# A two-helix minibinder against the response regulator NasT

The starting design is a 63-residue minibinder built from two helices. Its target is the response regulator NasT from Pseudomonadota, and the sequence used may cover only one domain of the protein. The design has no reliable predicted position on the target, so no starting contacts can be assigned. All structures and effects here are computed, by comparing predicted complexes, and none is measured.

Target sequence: MNMMNVLLIEDNPDNALLENNLKKRGFKVLKTRHNAMFLTLIKEIKPDVVIFNLETPSEKILTDLHSLNHQWALPVIMFARDDNIDTINQAIKAEVSAFIVEGDENNRINSIIKVASASFRHQQLLKNELEEVRAKLENRKQVDQAKAILIKTQNFTEDQAYHKLRKLAMDRNITLSEMAKNVIAMAELLK

Starting binder sequence: SYSDEFFKERAFQMFKAVGRAALRFVKENGIPMSRKEKFNLLIEINGIVIRFVKRLQRELNAQ

Structure prediction before any mutation:
């Protein structure tokens, strides 16, 4: 059993059932209530997973989850006793890794954490692959633009423009697309 | 640590600032330059700035 650091946010400080179950299973648990220091606490503790155990998530919690996803990409599991569809939709929009409405069983918590962590990793991998494709298309567009600028300003053929762009990049020890970005900026400066 | 991406972005911004200042100097002092000559000036400035920033990167990361 690896030792995962769990930040547990509960709205009832007298409830120790989930905390004790997690500790039994070998998790390192820090339990607190949600407050204004939530994001600061995440930054200091750097937990492996955040678990909310609430009656219903407040607007402030959902706002902090949006901020968390942008700053500290980590899995979030939310247990809530509120089964209102608007609440469920808000949690989904906040990109929680798992949202569980009532009736969670202590036996299943380890499996829920493992599934949420795996789901989060798969989402991150897909997001990275899509960004790589987007970046490749943008790089190709920039290189084509830079070639067009060199053709026009230097009276080059397409082959001459390509070779010049490559030489400029090699001389500076940067990539072809990075050099293209600089050539585009030169044209903008001359407008 | 200071990443390659950090220094690449700084070099790009520095190039634009120095390039803009150089073209402004040319205009304000009435120096006759064609568009091709201005473009070649910017190519020279670009090389100088990138070389400078890469030297700075090596010196700061060696500490």
């Amino acid at each position: 059993m690896n030792m995962m650091n769990v930040l547990l946010i509960e709205d009832n400080p007298d409830n120790a059932l989930l905390e004790n179950n997690l500790k039994k299973r070998g998790f390192k648990v820090l339990k607190t209530r949600h407050n204004a220091m939530f994001l600061t606490l995440i930054k200091e503790i750097k937990p492996d997973v955040v678990i909310f155990n609430l009656e219903t998530p407040s607007e402030k919690i959902l706002t902090d989850l949006h901020s968390l996803n942008h700053q500290w990409a980590l899995p979030v599991i939310m247990f809530a006793r509120d089964d209102n569809i608007d609440t469920i939709n808000q949690a989904i929009k906040a990109e929680v890794s798992a949202f569980i409405v009532e009736g969670d069983e202590n036996n299943r918590i380890n499996s829920i954490i493992k599934v949420a962590s795996a789901s989060f990793r798969h989402q991150q991998l897909l997001k990275n692959e899509l960004e790589e494709v987007r970046a490749k298309l943008e790089n190709r567009k920039q290189v084509d633009q830079a070639k067009a600028i060199l053709i026009k300003t230097q009276n080059f053929t397409e082959d001459q423009a390509y070779h010049k762009l490559r030489k400029l990049a090699m001389d500076r020890n940067i990539t072809l697309s990075e050099m293209a970005k600089n050539v585009i900026a030169m044209a903008e400066l001359l407008k | 640590s200071y990443s390659d991406e950090f220094f690449k972005e700084r070099a790009f911004q520095m190039f634009k600032a120095v390039g803009r200042a150089a073209l402004r100097f040319v205009k304000e002092n009435g120096i006759p330059m064609s568009r091709k000559e201005k473009f070649n000036l910017l190519i020279e400035i670009n090389g100088i700035v990138i070389r400078f920033v890469k030297r700075l990167q090596r010196e700061l990361n060696a500490q």

Mutations always refer to the binder. Each variant is made from the best design so far, the incumbent, and compared with it.

## A21E

Adding A21E to the binder should make binding essentially no different. A small alanine in helix 1 becomes a negatively charged glutamate, but the binder finds no dependable placement with either residue. The starting design remains the incumbent.

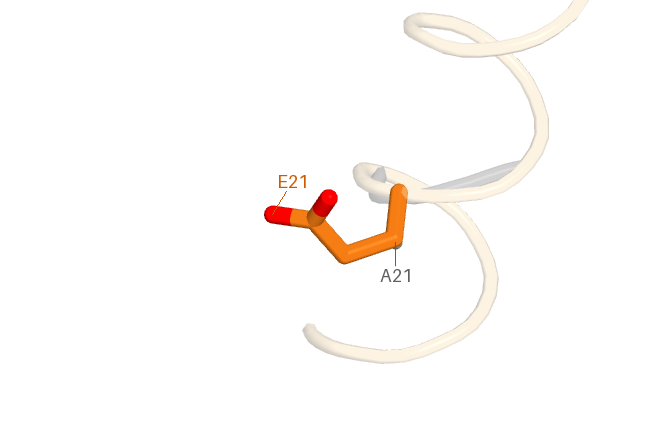
A21E, with the old side chain in gray and the new one in orange; target residues, blue in the close-ups, are too distant to appear here. Here and below, any dashes link polar atoms that lie close in one sampled model; the description keeps to bonds found in a majority of the models.

## R35K + F39Y

With R35K + F39Y, the binder is expected to bind less tightly. Both mutations are conservative changes in helix 2: one keeps a positive charge, and the other adds a hydroxyl to an aromatic ring. Neither design docks convincingly, so contacts cannot explain the decline or assign it to one mutation. Both are dropped.

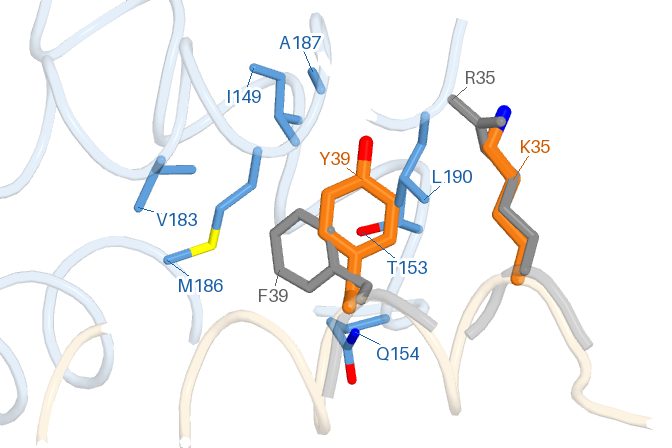
R35K + F39Y, with target residues including I149, T153, Q154, M186 and L190.

## R10L + A21E

When R10L + A21E is modeled, the complex with the target is greatly stabilized. The binder now has a defined pose, although neither L10 nor E21 in helix 1 makes a lasting contact with the target.

Since A21E alone changes little, the gain appears to need R10L, either by itself or in concert with the glutamate. Replacing a charged arginine with a hydrophobic, helix-friendly leucine may steady the binder's own fold, but the contacts offer no direct explanation. Both mutations are carried forward in the new incumbent.

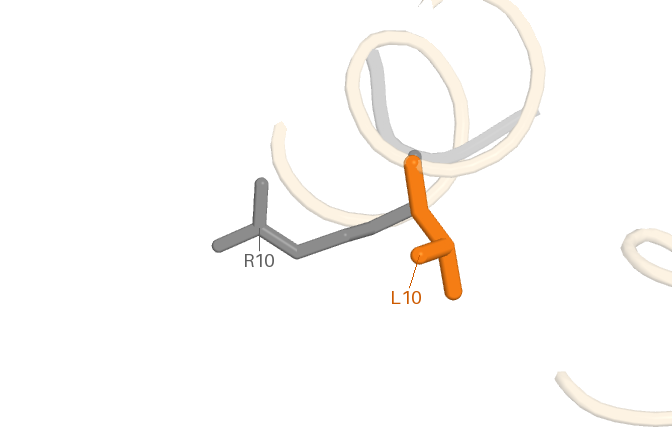
R10L, with no target residue near enough to draw.

## K36H + L42R

With K36H + L42R, the binder's predicted hold on the target loosens sharply. In the incumbent's helix 2, K36 rests against target Q154, while L42 nestles among target M186, L189 and L190. The variant has no reliable pose. Putting a charged arginine into that hydrophobic patch is a plausible cause, though the shorter histidine could also contribute. Neither mutation is kept.

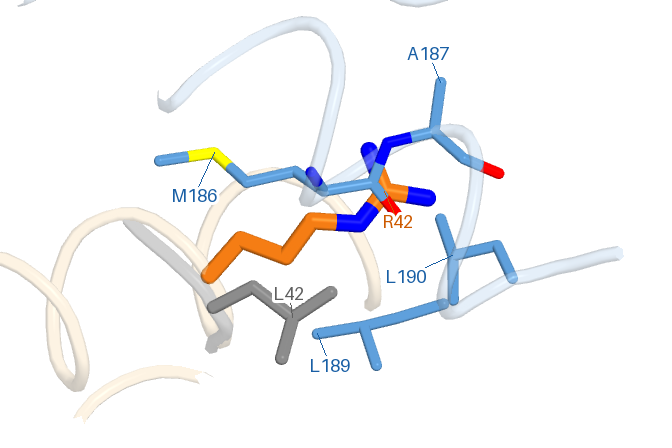
L42R, superimposed on the incumbent's pose, with target M186, A187, L189 and L190.

## K54F

Adding K54F to the binder should make binding much weaker. K54, late in helix 2, lies against target loop residue N173 and hydrogen-bonds to its backbone. With phenylalanine, the docking becomes uncertain. A rigid ring with no hydrogen-bond donor probably suits this polar loop poorly, and the lysine stays.

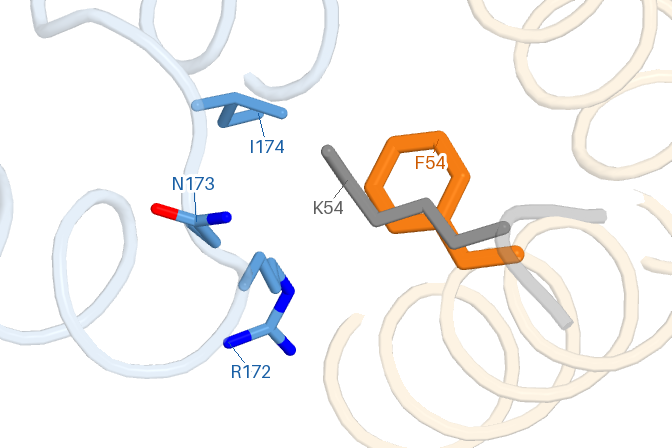
K54F beside target R172, N173 and I174.

## N46W + K54S

With N46W + K54S, the binder is expected to bind far less tightly. N46 in helix 2 hydrogen-bonds to target R172 and N182 and fits against N182 and M186, while K54 reaches the target's N173 backbone. The variant loses its defined position.

Tryptophan may be too bulky for the asparagine's place, and serine too short to reach the loop. Their effects cannot be separated, and both are discarded.

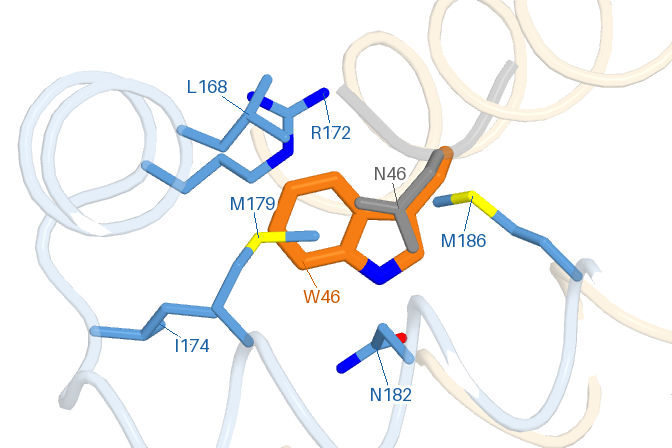
N46W, overlaid on the incumbent's pose, with target residues including R172, I174, N182 and M186.

## F12M + G47D

When F12M + G47D is modeled, the complex is strongly destabilized. F12 in helix 1 lies across target K181, N182 and A185, whereas G47 in helix 2 only grazes target R172. No dependable pose survives.

Methionine gives up the flat aromatic surface, and aspartate adds bulk and charge where there was no side chain. Either could be responsible. The nearby target arginine is not enough to rescue the pair, and the incumbent stands.

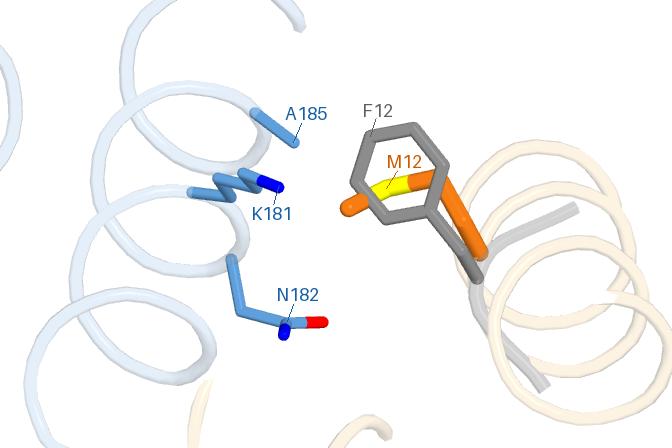
F12M with target K181, N182 and A185.

## I43E

With I43E, the predicted hold on the target loosens greatly. I43 in helix 2 presses its side chain against target M186, and its backbone hydrogen-bonds to target R172. The glutamate variant cannot be placed with confidence. Although an acid might seem a good partner for R172, the result suggests that hydrophobic cover for M186 matters more. Isoleucine is retained.

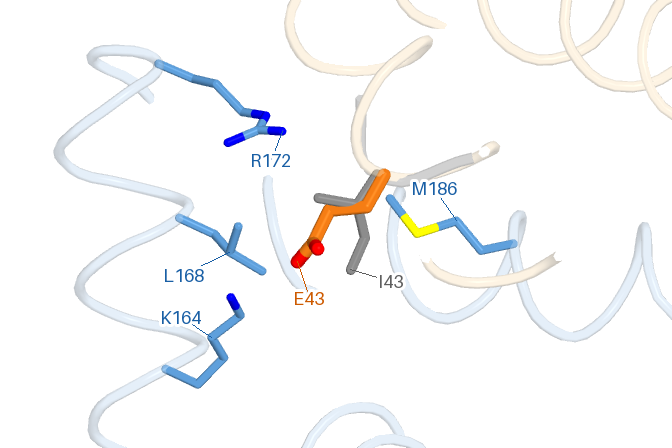
I43E with target K164, L168, R172 and M186.

## F12W + L42Q

Adding F12W + L42Q to the binder should make binding much weaker. The incumbent's F12 contacts target K181, N182 and A185, and its L42 contacts target M186, L189 and L190. The variant has no settled placement.

Tryptophan enlarges the ring, and glutamine brings a polar amide to a greasy surface. Together with the earlier variants, this hints that position 12 is selective about shape and position 42 prefers a nonpolar residue, but neither position has been changed alone. The pair is dropped.

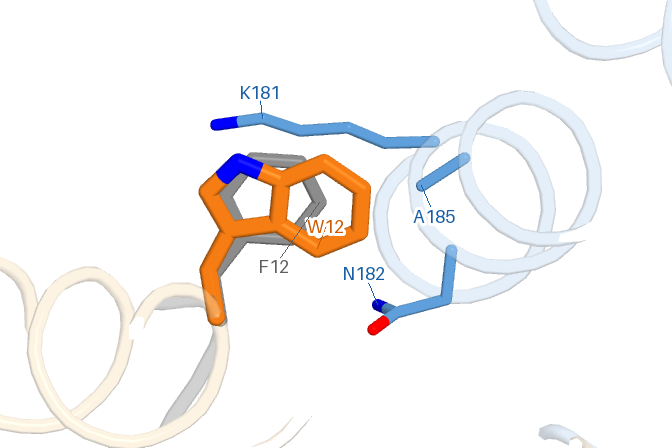
F12W, placed on the incumbent's pose, with target K181, N182 and A185.

## K38Y

With K38Y, the binder is expected to bind far less tightly. K38 in helix 2 leans on target L190, presumably through the hydrocarbon part of its side chain. With tyrosine, the pose is no longer reliable. A flexible lysine can touch a leucine while leaving its charge in water, and a stiff ring may not fit the same space. K38 stays.

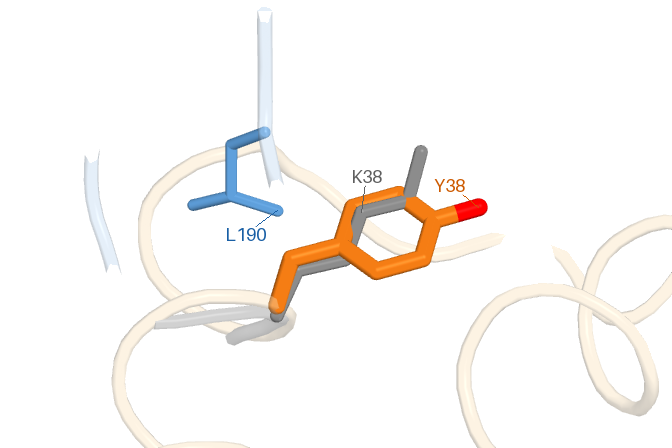
K38Y next to target L190.

## N46Y

When N46Y is modeled, the complex is strongly destabilized. The asparagine's hydrogen bonds to target R172 and N182 and its fit against M186 give way to an undefined pose. This single mutation shows that position 46 is sensitive in its own right. As with tryptophan, a large ring probably cannot replace a compact amide between these polar partners. The incumbent is unchanged.

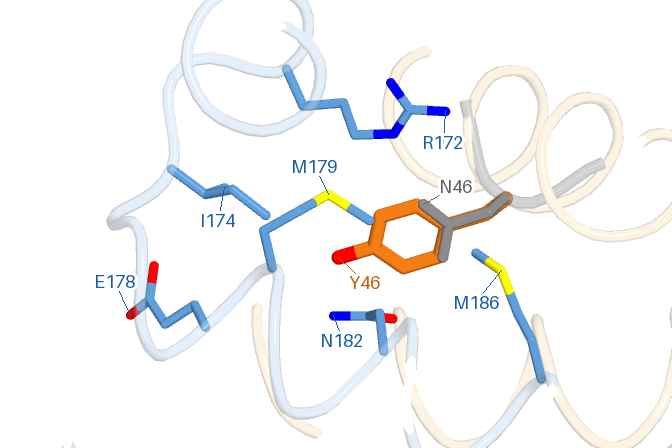
N46Y, superimposed on the incumbent's pose, with target residues including R172, E178, N182 and M186.

## R20M

With R20M, the modeled hold on the target loosens sharply. R20 in helix 1 only brushes target L189, yet the methionine variant has no dependable placement. So light a contact does not explain so large a loss. The arginine may instead support the binder's helix or charge balance, and it is kept.

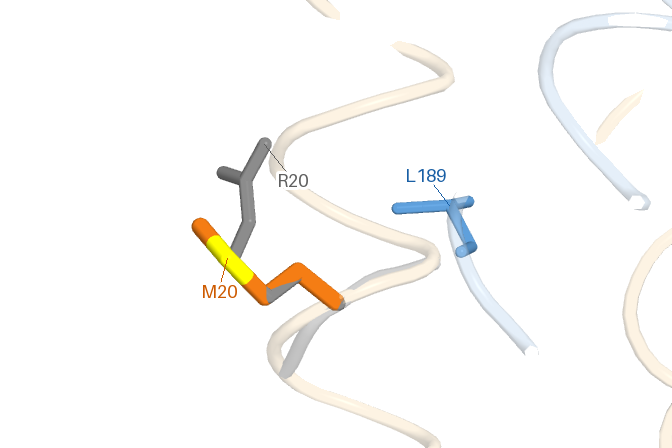
R20M near target L189.

## K54M

Adding K54M to the binder should make binding weaker. The binder keeps a pose, but the hydrogen bond and packing with target N173 disappear, and M54 merely skims target R172 and I174.

Methionine resembles lysine in flexibility and reach, which may be why it costs less than phenylalanine. Every replacement tried here lacks lysine's long, charged hydrogen-bond donor, suggesting that this is what the loop favors. K54 remains.

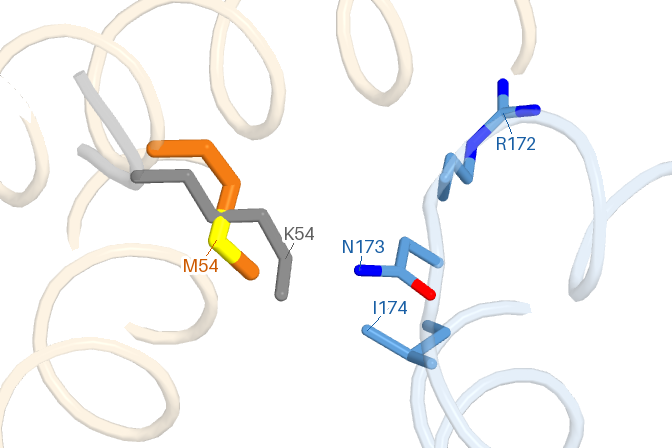
K54M with target R172, N173 and I174.

## E37D

With E37D, the binder is expected to bind more tightly. The mutation shortens an acidic side chain near the start of helix 2 while preserving its charge. Neither residue touches the target consistently, so the contacts do not account for the gain. A subtle effect on the beginning of the helix is possible. E37D joins R10L + A21E in the incumbent.

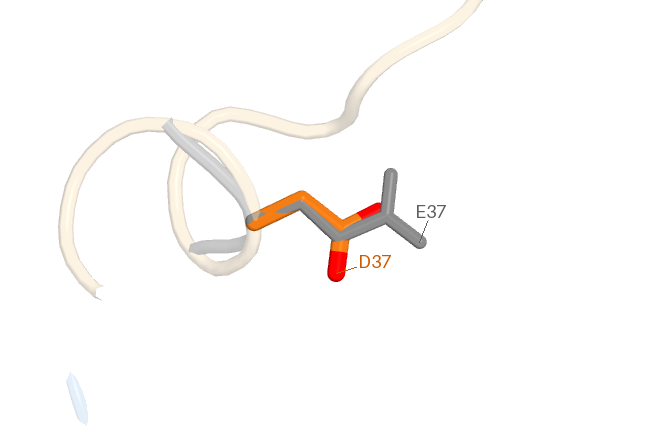
E37D, with no target residue close enough to show.

## R51A

When R51A is modeled, the complex is stabilized. Position 51 in helix 2 has no persistent target contact before or after, but its neighbor I50 gains packing against target I174. Replacing a long, charged side chain with a small one that favors helices may let this stretch settle closer to the target loop. R51A is carried forward.

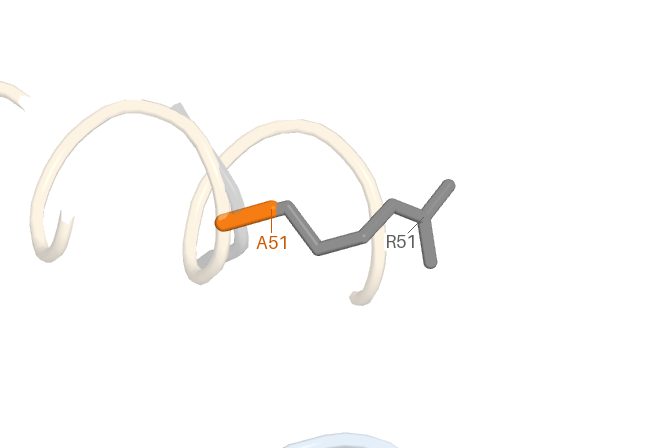
R51A, with no target residue within drawing range.

## K16I

With K16I, the predicted hold on the target is essentially unchanged. K16 in helix 1 rests on target A185, whereas I16 rests on target L189. Elsewhere, binder N40 gains a hydrogen bond to target Q154. These changes appear to amount to an even trade, and the incumbent keeps its lysine.

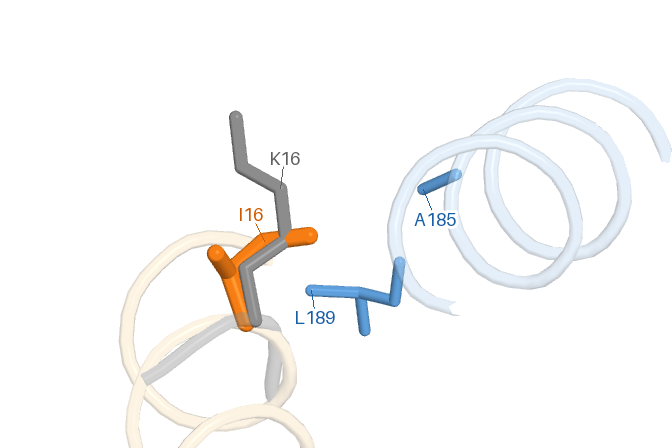
K16I with target A185 and L189.

## The final design

The best design carries R10L + A21E + E37D + R51A. It is predicted to bind far better than the starting design and has a confidently modeled interface, although none of the mutated residues makes steady contact with the target.

Final binder sequence: SYSDEFFKELAFQMFKAVGREALRFVKENGIPMSRKDKFNLLIEINGIVIAFVKRLQRELNAQ

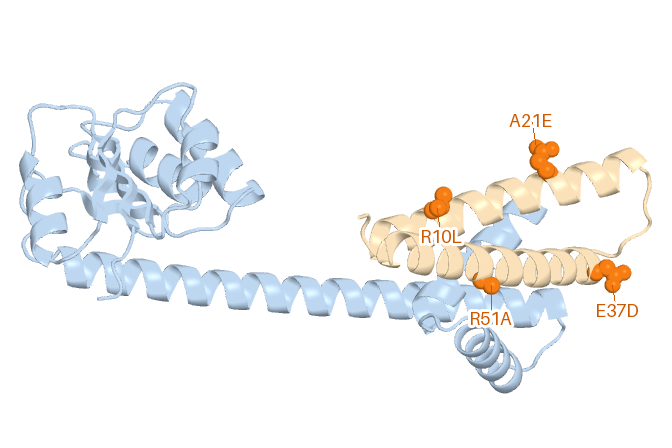
The final complex, with the target in pale blue, the binder in pale orange and the side chains that differ from the start as orange spheres.

## What NasT wants from a binder

The predictions favor hydrophobic side chains over the helical patch formed by target M186, L189 and L190. Binder F15, L23, F39, L42 and I43 cover it, with F39 extending to target I149, L150 and T153. Binder F12 adds an aromatic face against target K181, N182 and A185.

Beside this patch, the models favor specific polar partners. A compact amide at binder position 46 hydrogen-bonds to target R172 and N182. A lysine at 54 reaches the backbone of target R172 and N173, while binder I50 packs against R172 and I174.

Long, charged side chains line the rim. Binder K8 and E9 form salt bridges with target E178 and K181 respectively, binder R35 and K38 meet target L190, and binder K36 meets target Q154. Binder position 16 accepts either lysine or isoleucine.

The predictions argue against an acid at binder position 43, aromatic rings at 38, 46 or 54, and methionine at 20 or 54. Paired mutations also caution, less conclusively, against polar residues at 42 and against replacing F12. They favor preserving the contact face and tuning the positions behind it, where L10 with E21, D37 and A51 account for the computed gains.